Designing a minibinder against a Caldisphaera DUF4911 protein

A phenylalanine on one of the target's strands marks the site explored here, a surface that also offers tyrosines, an arginine and a partly hydrophobic loop. The target is a DUF4911 domain-containing protein from Caldisphaera, or possibly one domain of it, and the binder is a helical minibinder of 94 residues.

Target sequence: MQHKKLYRIYFTEFNDENFENIVKILKDKYNSQVNVIKSNVIDEFRAIELYLDSDSYLGEIKNLITSLTSSQYVRVDFIDTTR

Starting binder: NKKKKKKLKKVVEKMIEEALKGNIKKFKKYSKEFEKLLKELGVNSDLVTKIIKKVEKGEFGREVIIVLLLALGKFLGMKEFKKLDNKVKKALDQ

Backbone model:
């Protein structure tokens, strides 16, 4: 049984092009599957799933997303692979 | 204005805390005070108003609470936002 380390990344982003760029940067940097989760509350609330091989990426991801978004308010969760 | 901004931060903190408890009645109380303070400060936030109306229907799921935290975060400042985010993570068992 393979367990993957799931990260869920949440932030507010009003610009679709910037959001698409953030997704591309994550794919390029981590060479990993990146899933976009559509909000059922509002479109500008962005959620991304990123699978990595350890629990050591929380700070790195948070800093990266904070630097790329128009909002300083970013949440990153580490979630058990059982989703 | 300094006093009102400080009160706004406290009201935002209370809104998140009551949403985590599922206490719709107290959430509505604080959301009315929040909207009053925004008007007194001359701030428009249609996005936050839309979120509040959604939450007032009693939908306090995980996504709604995270949406509230991120939408209201700019009224807290970074220090208080990080502190409240940690509380939310613990409450959501993340």
């Amino acid at each position: 049984m393979q367990h993957k380390k799931l990260y869920r990344i949440y932030f507010t982003e009003f610009n679709d092009e910037n959001f698409e760029n953030i997704v591309k940067i994550l794919k390029d940097k981590y060479n990993s599957q990146v899933n976009v989760i559509k909000s059922n509350v509002i479109d500008e609330f962005r959620a991304i799933e990123l699978y990595l091989d350890s629990d050591s990426y929380l700070g790195e991801i948070k800093n990266l997303i904070t630097s790329l978004t128009s909002s300083q308010y970013v949440r990153v969760d580490f979630i058990d692979t059982t989703r | 204005n300094k006093k009102k901004k400080k009160k706004l931060k406290k009201v935002v903190e209370k809104m998140i805390e009551e949403a985590l408890k599922g206490n719709i009645k107290k959430f509505k109380k604080y959301s009315k005070e929040f909207e009053k303070l925004l008007k007194e400060l001359g701030v428009n936030s249609d996005l936050v108003t839309k979120i509040i109306k959604k939450v007032e229907k009693g939908e306090f799921g995980r996504e709604v609470i995270i949406v509230l935290l991120l939408a209201l975060g700019k009224f807290l400042g970074m220090k208080e936002f990080k502190k409240l985010d940690n509380k939310v993570k613990k409450a959501l068992d993340q």

All structures and binding effects here are computed, not measured. Each step mutates the best design so far, beginning with the starting binder, which has no reliably predicted position on the target. Mutations always belong to the binder, and target residues are identified as such.

1. Are K50R, E63L and L70K likely to hurt the interaction? Result: Yes, they are predicted to hurt it. They swap one positive side chain for another on helix 3, and remove an acid and replace a leucine with a charge on helix 4. Neither design docks convincingly, so contacts cannot explain the decline. The starting binder stays.

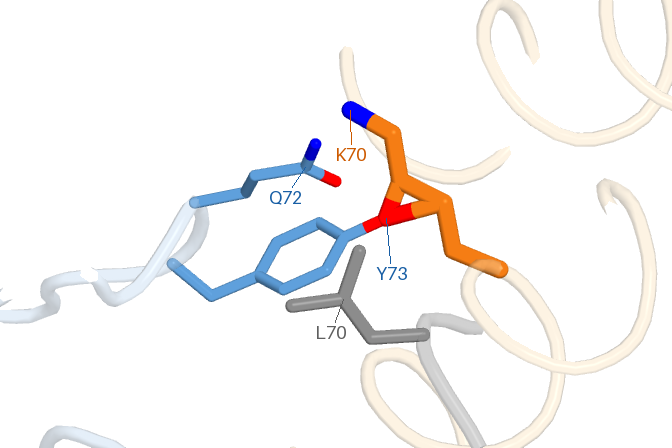
L70K near target Q72 and Y73, with the old binder laid onto the new pose, the old side chain in gray, the new in orange and target residues in blue. Here and below, any dashes link polar atoms that lie close in one sampled model; the text follows the consensus of the predictions, so the two can differ.

2. With K25E and V67A, is binding tightened or loosened? Result: Greatly tightened, according to the prediction. The binder now takes a defined position, with A67 on helix 4 resting against target V41 and F45, while E25 on helix 2 makes no lasting contact. The smaller alanine plausibly lets the helix settle closer to this hydrophobic patch, though it is not tested alone. Both mutations carry forward.

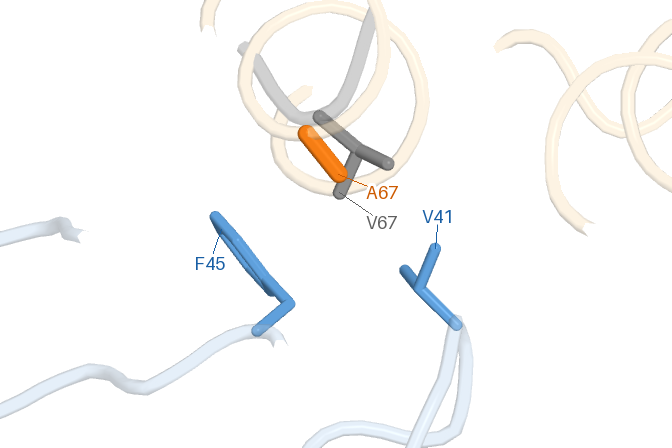
V67A beside target V41 and F45.

3. Would you keep the variant with K74P and M78P, or drop it? Result: Keep it; predicted binding improves. Like the residues they replace, P74 on helix 4 lies against target Y73, and P78 on helix 5 against target Q72 and Y73. Binder L47 loses touch with target F14, and binder L70 with target Y73. The prolines may stiffen the turn between the helices while offering compact rings to the tyrosine. This becomes the best design so far.

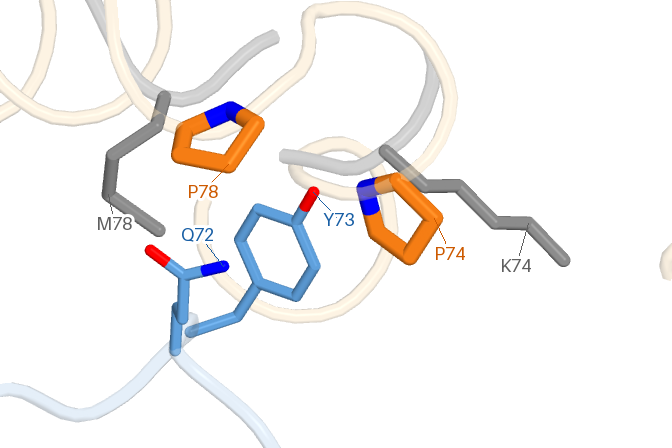
M78P and K74P beside target Q72 and Y73.

4. If the binder carried I51Q and F81L, would it bind more strongly? Result: No, binding is expected to weaken sharply. I51 on helix 3 meets target I42, a contact the polar glutamine does not hold. F81 on helix 5 leans on target Y73, whereas the leucine only grazes target Y10 and I37 in a different binding arrangement. Losing both hydrophobic supports may unseat the binder. Neither mutation is kept.

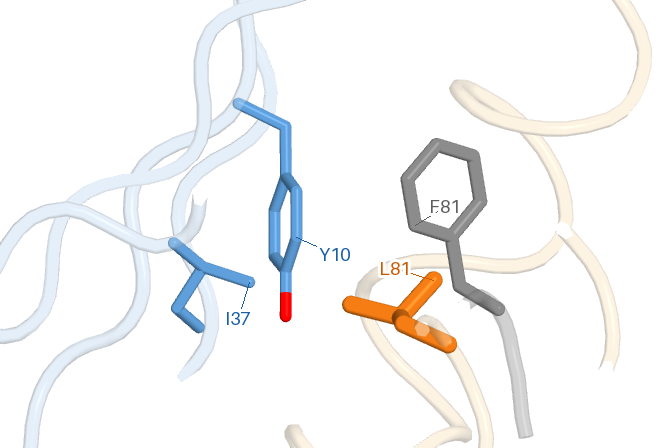
F81L near target Y10 and I37, with the old binder laid onto the new pose.

5. Would E63P and G77A make the binder better? Result: Probably not; the prediction is far worse, with no dependable placement. E63 on helix 4 hydrogen-bonds to target S39 and lies against target F45; proline cannot make that bond and may distort the helix. Binder G77 only brushes target Y73, but its loop may need glycine's flexibility. Both mutations are dropped.

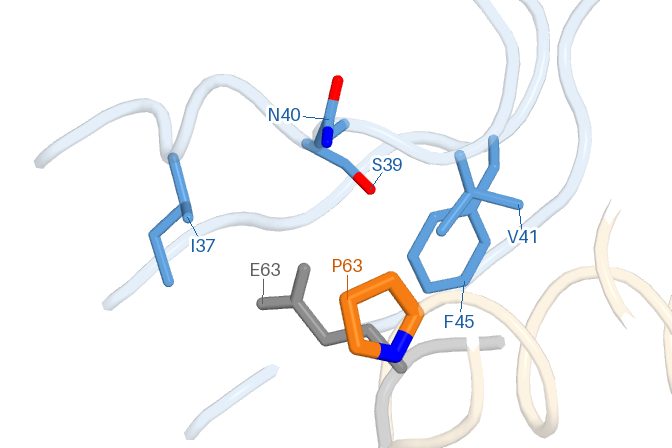
E63P near target S39, V41 and F45, with the variant laid onto the earlier pose.

6. Are I51M, E63L and F81W likely to hurt the interaction? Result: Yes, predicted binding suffers badly. The original residues touch target I42, target S39 and F45, and target Y73, respectively, but the variant has no reliable docking. Leucine cannot hydrogen-bond to target S39 as glutamate does, which may matter, although the three effects cannot be separated. The set is discarded.

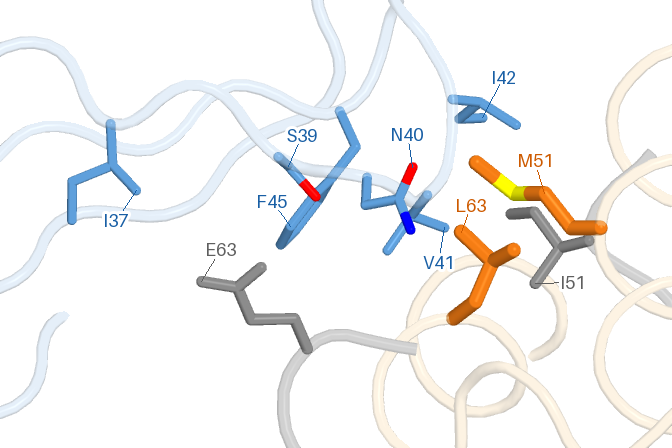
E63L and I51M near target S39, I42 and F45, with the variant laid onto the earlier pose.

7. With A19L, K26G and F81W, is binding tightened or loosened? Result: Tightened, by the look of the prediction. Where binder F81 reaches only target Y73, tryptophan extends across target Y73, V74 and R75. Binder G73 gains a backbone hydrogen bond to target Y73, while binder L70 leaves target V74. Binder positions 19 and 26 make no persistent contact before or after, so the broader ring is the likeliest contributor. All three mutations carry forward.

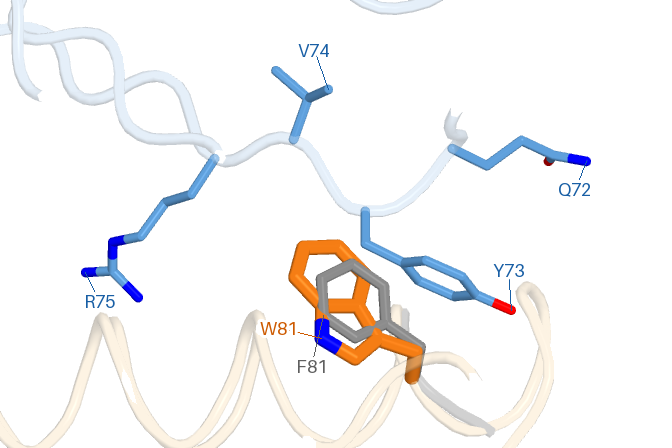
F81W beside target Y73, V74 and R75.

8. Would you keep the variant with S31A, W81F and D85S, or drop it? Result: Drop it; computed binding falls steeply, and the binder's position becomes uncertain. The mutations shrink the ring covering target Y73, V74 and R75 and remove the salt bridge from D85 on helix 5 to target R75. Binder S31 has no regular target contact, so a looser hold on the arginine is a reasonable suspect.

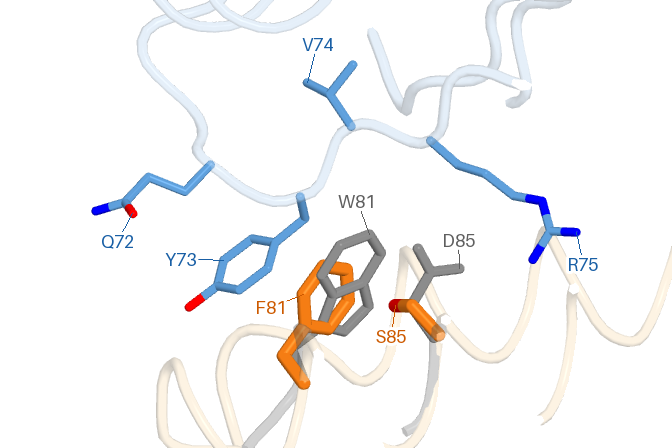
W81F and D85S near target Y73, V74 and R75, with the variant laid onto the earlier pose.

9. If the binder carried W81F, L84M and D85S, would it bind more strongly? Result: No, it is predicted to weaken. Phenylalanine retains only target Y73, and serine replaces the salt bridge to target R75 with hydrogen bonds. Among other shifts, binder K54 and G73 lose hydrogen bonds to target V41 and Y73, respectively. Binder position 84 stays off the interface, and the contacts do not explain why this loss is milder than in step 8. The variant is set aside.

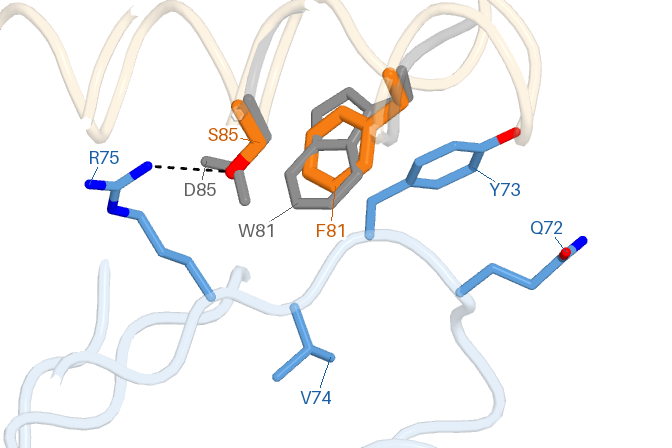
W81F and D85S beside target Y73, V74 and R75.

10. Would L69R and G73L make the binder better? Result: Probably not; it is modelled as much worse, without a trustworthy fit. On helix 4, L69 skims target R75, and G73 makes a backbone hydrogen bond to target Y73. The new arginine could repel target R75, and leucine could crowd the close approach that glycine allows. Neither is kept.

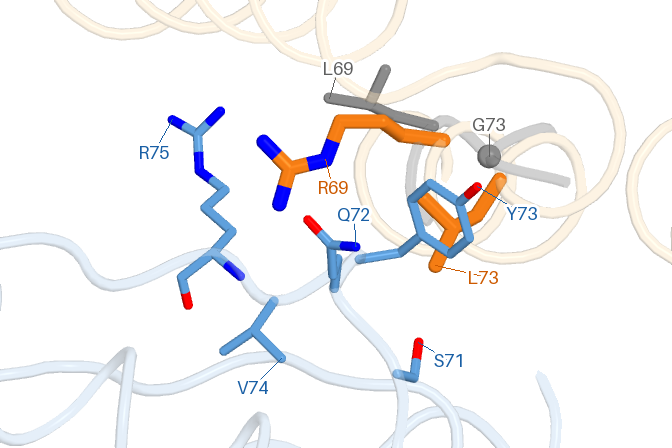
G73L and L69R near target Y73 and R75, with the variant laid onto the earlier pose.

11. Are K54V and K89W likely to hurt the interaction? Result: No, predicted binding stays about the same. Valine still touches target V41 and tryptophan target R75, but the lysines' hydrogen bonds to the target backbone at N40, V41 and V76 disappear, as does some other packing on target V41 and I42. Binder R62 gains a hydrogen bond to target Y10, and binder D93 a salt bridge to target R75, albeit near the like charge of target D77. Gains and losses seem to cancel, and the best design so far stands.

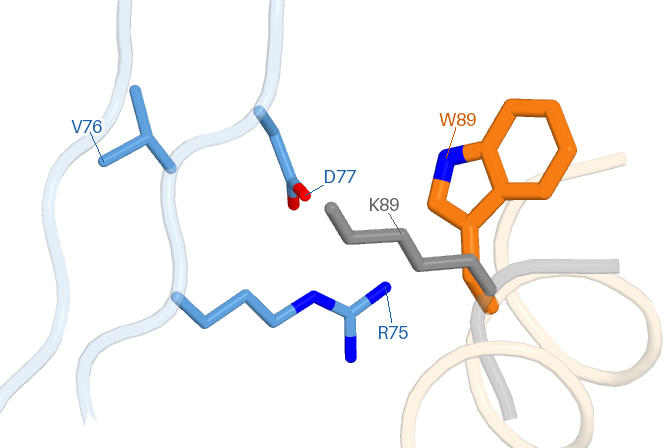
K89W beside target R75, V76 and D77.

12. With K54G, E63I and P74K, is binding tightened or loosened? Result: Much loosened, in the prediction. Glycine gives up the lysine's hold on target N40 and V41. Isoleucine meets target Y10 and F45 but cannot hydrogen-bond to target S39, and the new lysine scarcely reaches target Y73, which binder P78 also leaves. Weakening several parts of the interface at once probably accounts for the drop. None carries forward.

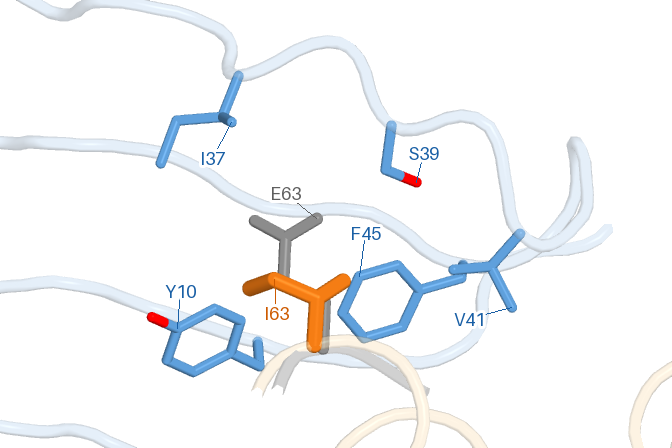
E63I beside target Y10, S39 and F45.

13. Would you keep the variant with V64A, A67I and D85L, or drop it? Result: Drop it; predicted binding is far poorer, with no clear docking. Binder V64 and A67 both sit against target V41, and A67 also against target F45. Shrinking one may leave a gap, while enlarging the other may prop the helix away. Leucine also cannot replace the aspartate's salt bridge to target R75.

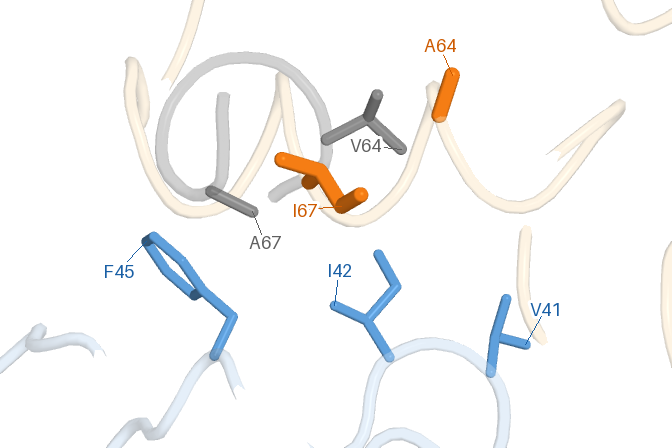
A67I and V64A beside target V41, I42 and F45.

14. If the binder carried L70Y and W81V, would it bind more strongly? Result: No, it is expected to weaken greatly, and its placement becomes unreliable. Binder L70 nestles among target Y10, F11 and F45, where tyrosine may be too bulky. Valine is probably too short to cover target Y73, V74 and R75 as tryptophan does. Both are rejected.

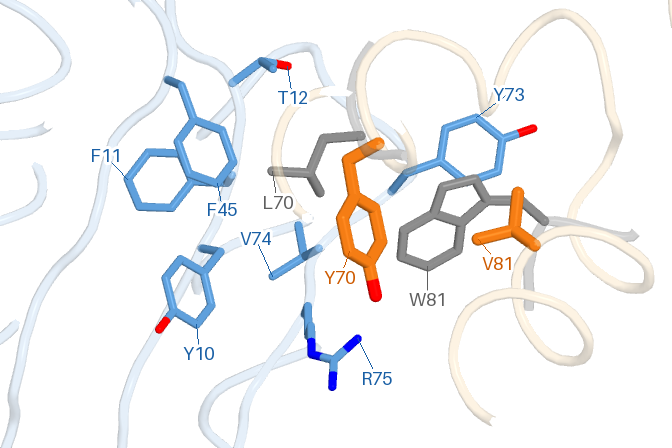
L70Y and W81V among target Y10, F11, F45, Y73, V74 and R75.

15. Would L70N and P74R make the binder better? Result: Probably not; the computed outcome is far worse. Asparagine trades leucine's hydrophobic contacts for hydrogen bonds to the target backbone at Y10 and Y73, which may not repay the cost of burying a polar group. Arginine makes only glancing contact with target Y73, and binder P78 parts from target Q72 and Y73. The best design so far is unchanged.

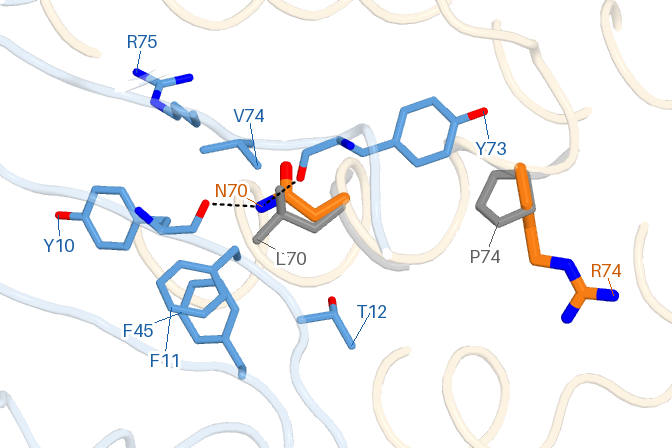
L70N and P74R among target Y10, F11, F45 and Y73.

16. Are I66V and A67V likely to hurt the interaction? Result: Yes, the predicted harm is large. Binder V66 keeps isoleucine's partners, target Y10, F45 and R75, and binder V67 even adds target I42 to V41 and F45. However, binder K54 loses its hydrogen bond to target N40, and binder W81 leaves target R75. Extra bulk at position 67 may wedge the surfaces apart, consistent with steps 2 and 13, though I66V could contribute. Neither is kept.

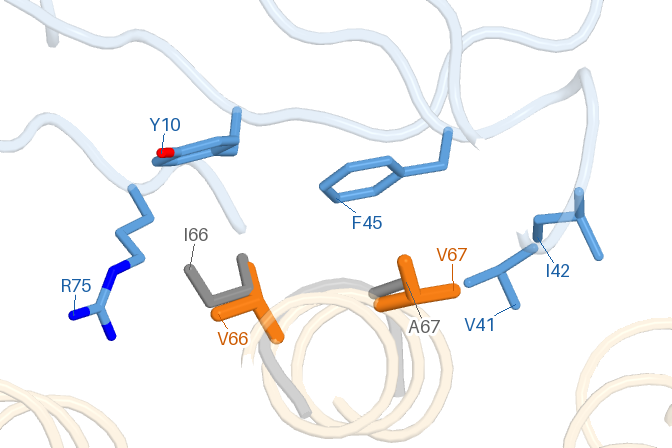
I66V and A67V beside target Y10, V41, I42, F45 and R75.

17. With L47I, L70T and L92M, is binding tightened or loosened? Result: Considerably loosened, as modelled. Binder position 47 still meets target F14, I42 and E44, and position 92 still just brushes target R75. Threonine hydrogen-bonds to target T12 but abandons leucine's contacts with target Y10, F11 and F45. That loss seems the likeliest cause, despite a new contact between binder I51 and target V41. The variant is dropped.

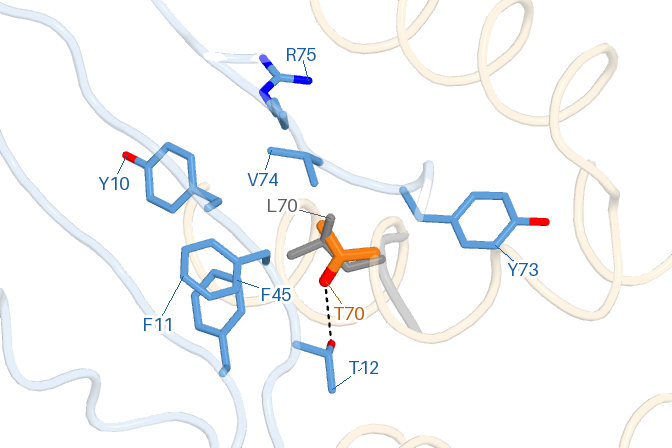
L70T among target Y10, F11, T12 and F45.

The best design overall comes from step 7 and carries A19L, K25E, K26G, V67A, K74P, M78P and F81W. It has a confidently modelled interface and is predicted to bind far better than the start.

Final binder: NKKKKKKLKKVVEKMIEELLKGNIEGFKKYSKEFEKLLKELGVNSDLVTKIIKKVEKGEFGREVIIALLLALGPFLGPKEWKKLDNKVKKALDQ

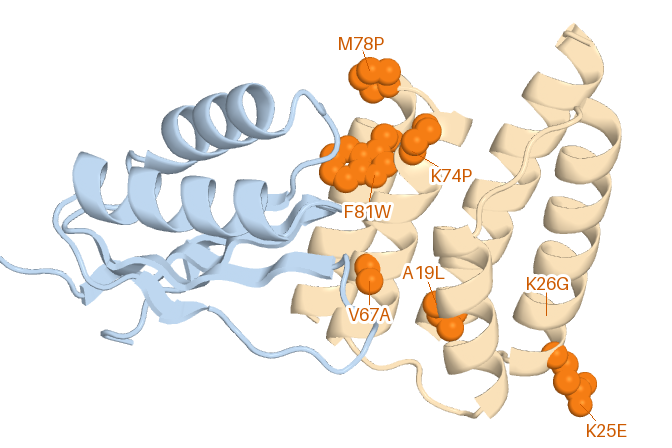
The final complex, with the target pale blue, the binder pale orange and side chains that differ from the start as orange spheres.

Because every step combines mutations, the preferences at single positions are inferences. The predictions favor a close hydrophobic fit between binder helix 4 and the patch around target F45: isoleucine at 66, a small alanine at 67 facing target V41, and leucine at 70 against target Y10 and F11. Beside them, they favor glutamate at binder position 63 to hydrogen-bond with target S39. On binder helix 3, hydrophobic L47 and I51 cover target I42, while binder K50 pairs with target E44.

Around target Y73, the predictions favor compact binder residues, G73, P74 and P78, followed by a broad tryptophan at 81 and an aspartate at 85 to engage target R75. The binder's lysines at 54 and 89 appear more negotiable. The changes to avoid, as modelled, are added bulk at binder positions 67 or 73, polar or larger residues at 70, long positive side chains at 74, smaller residues at 81, and loss of the acids at 63 or 85.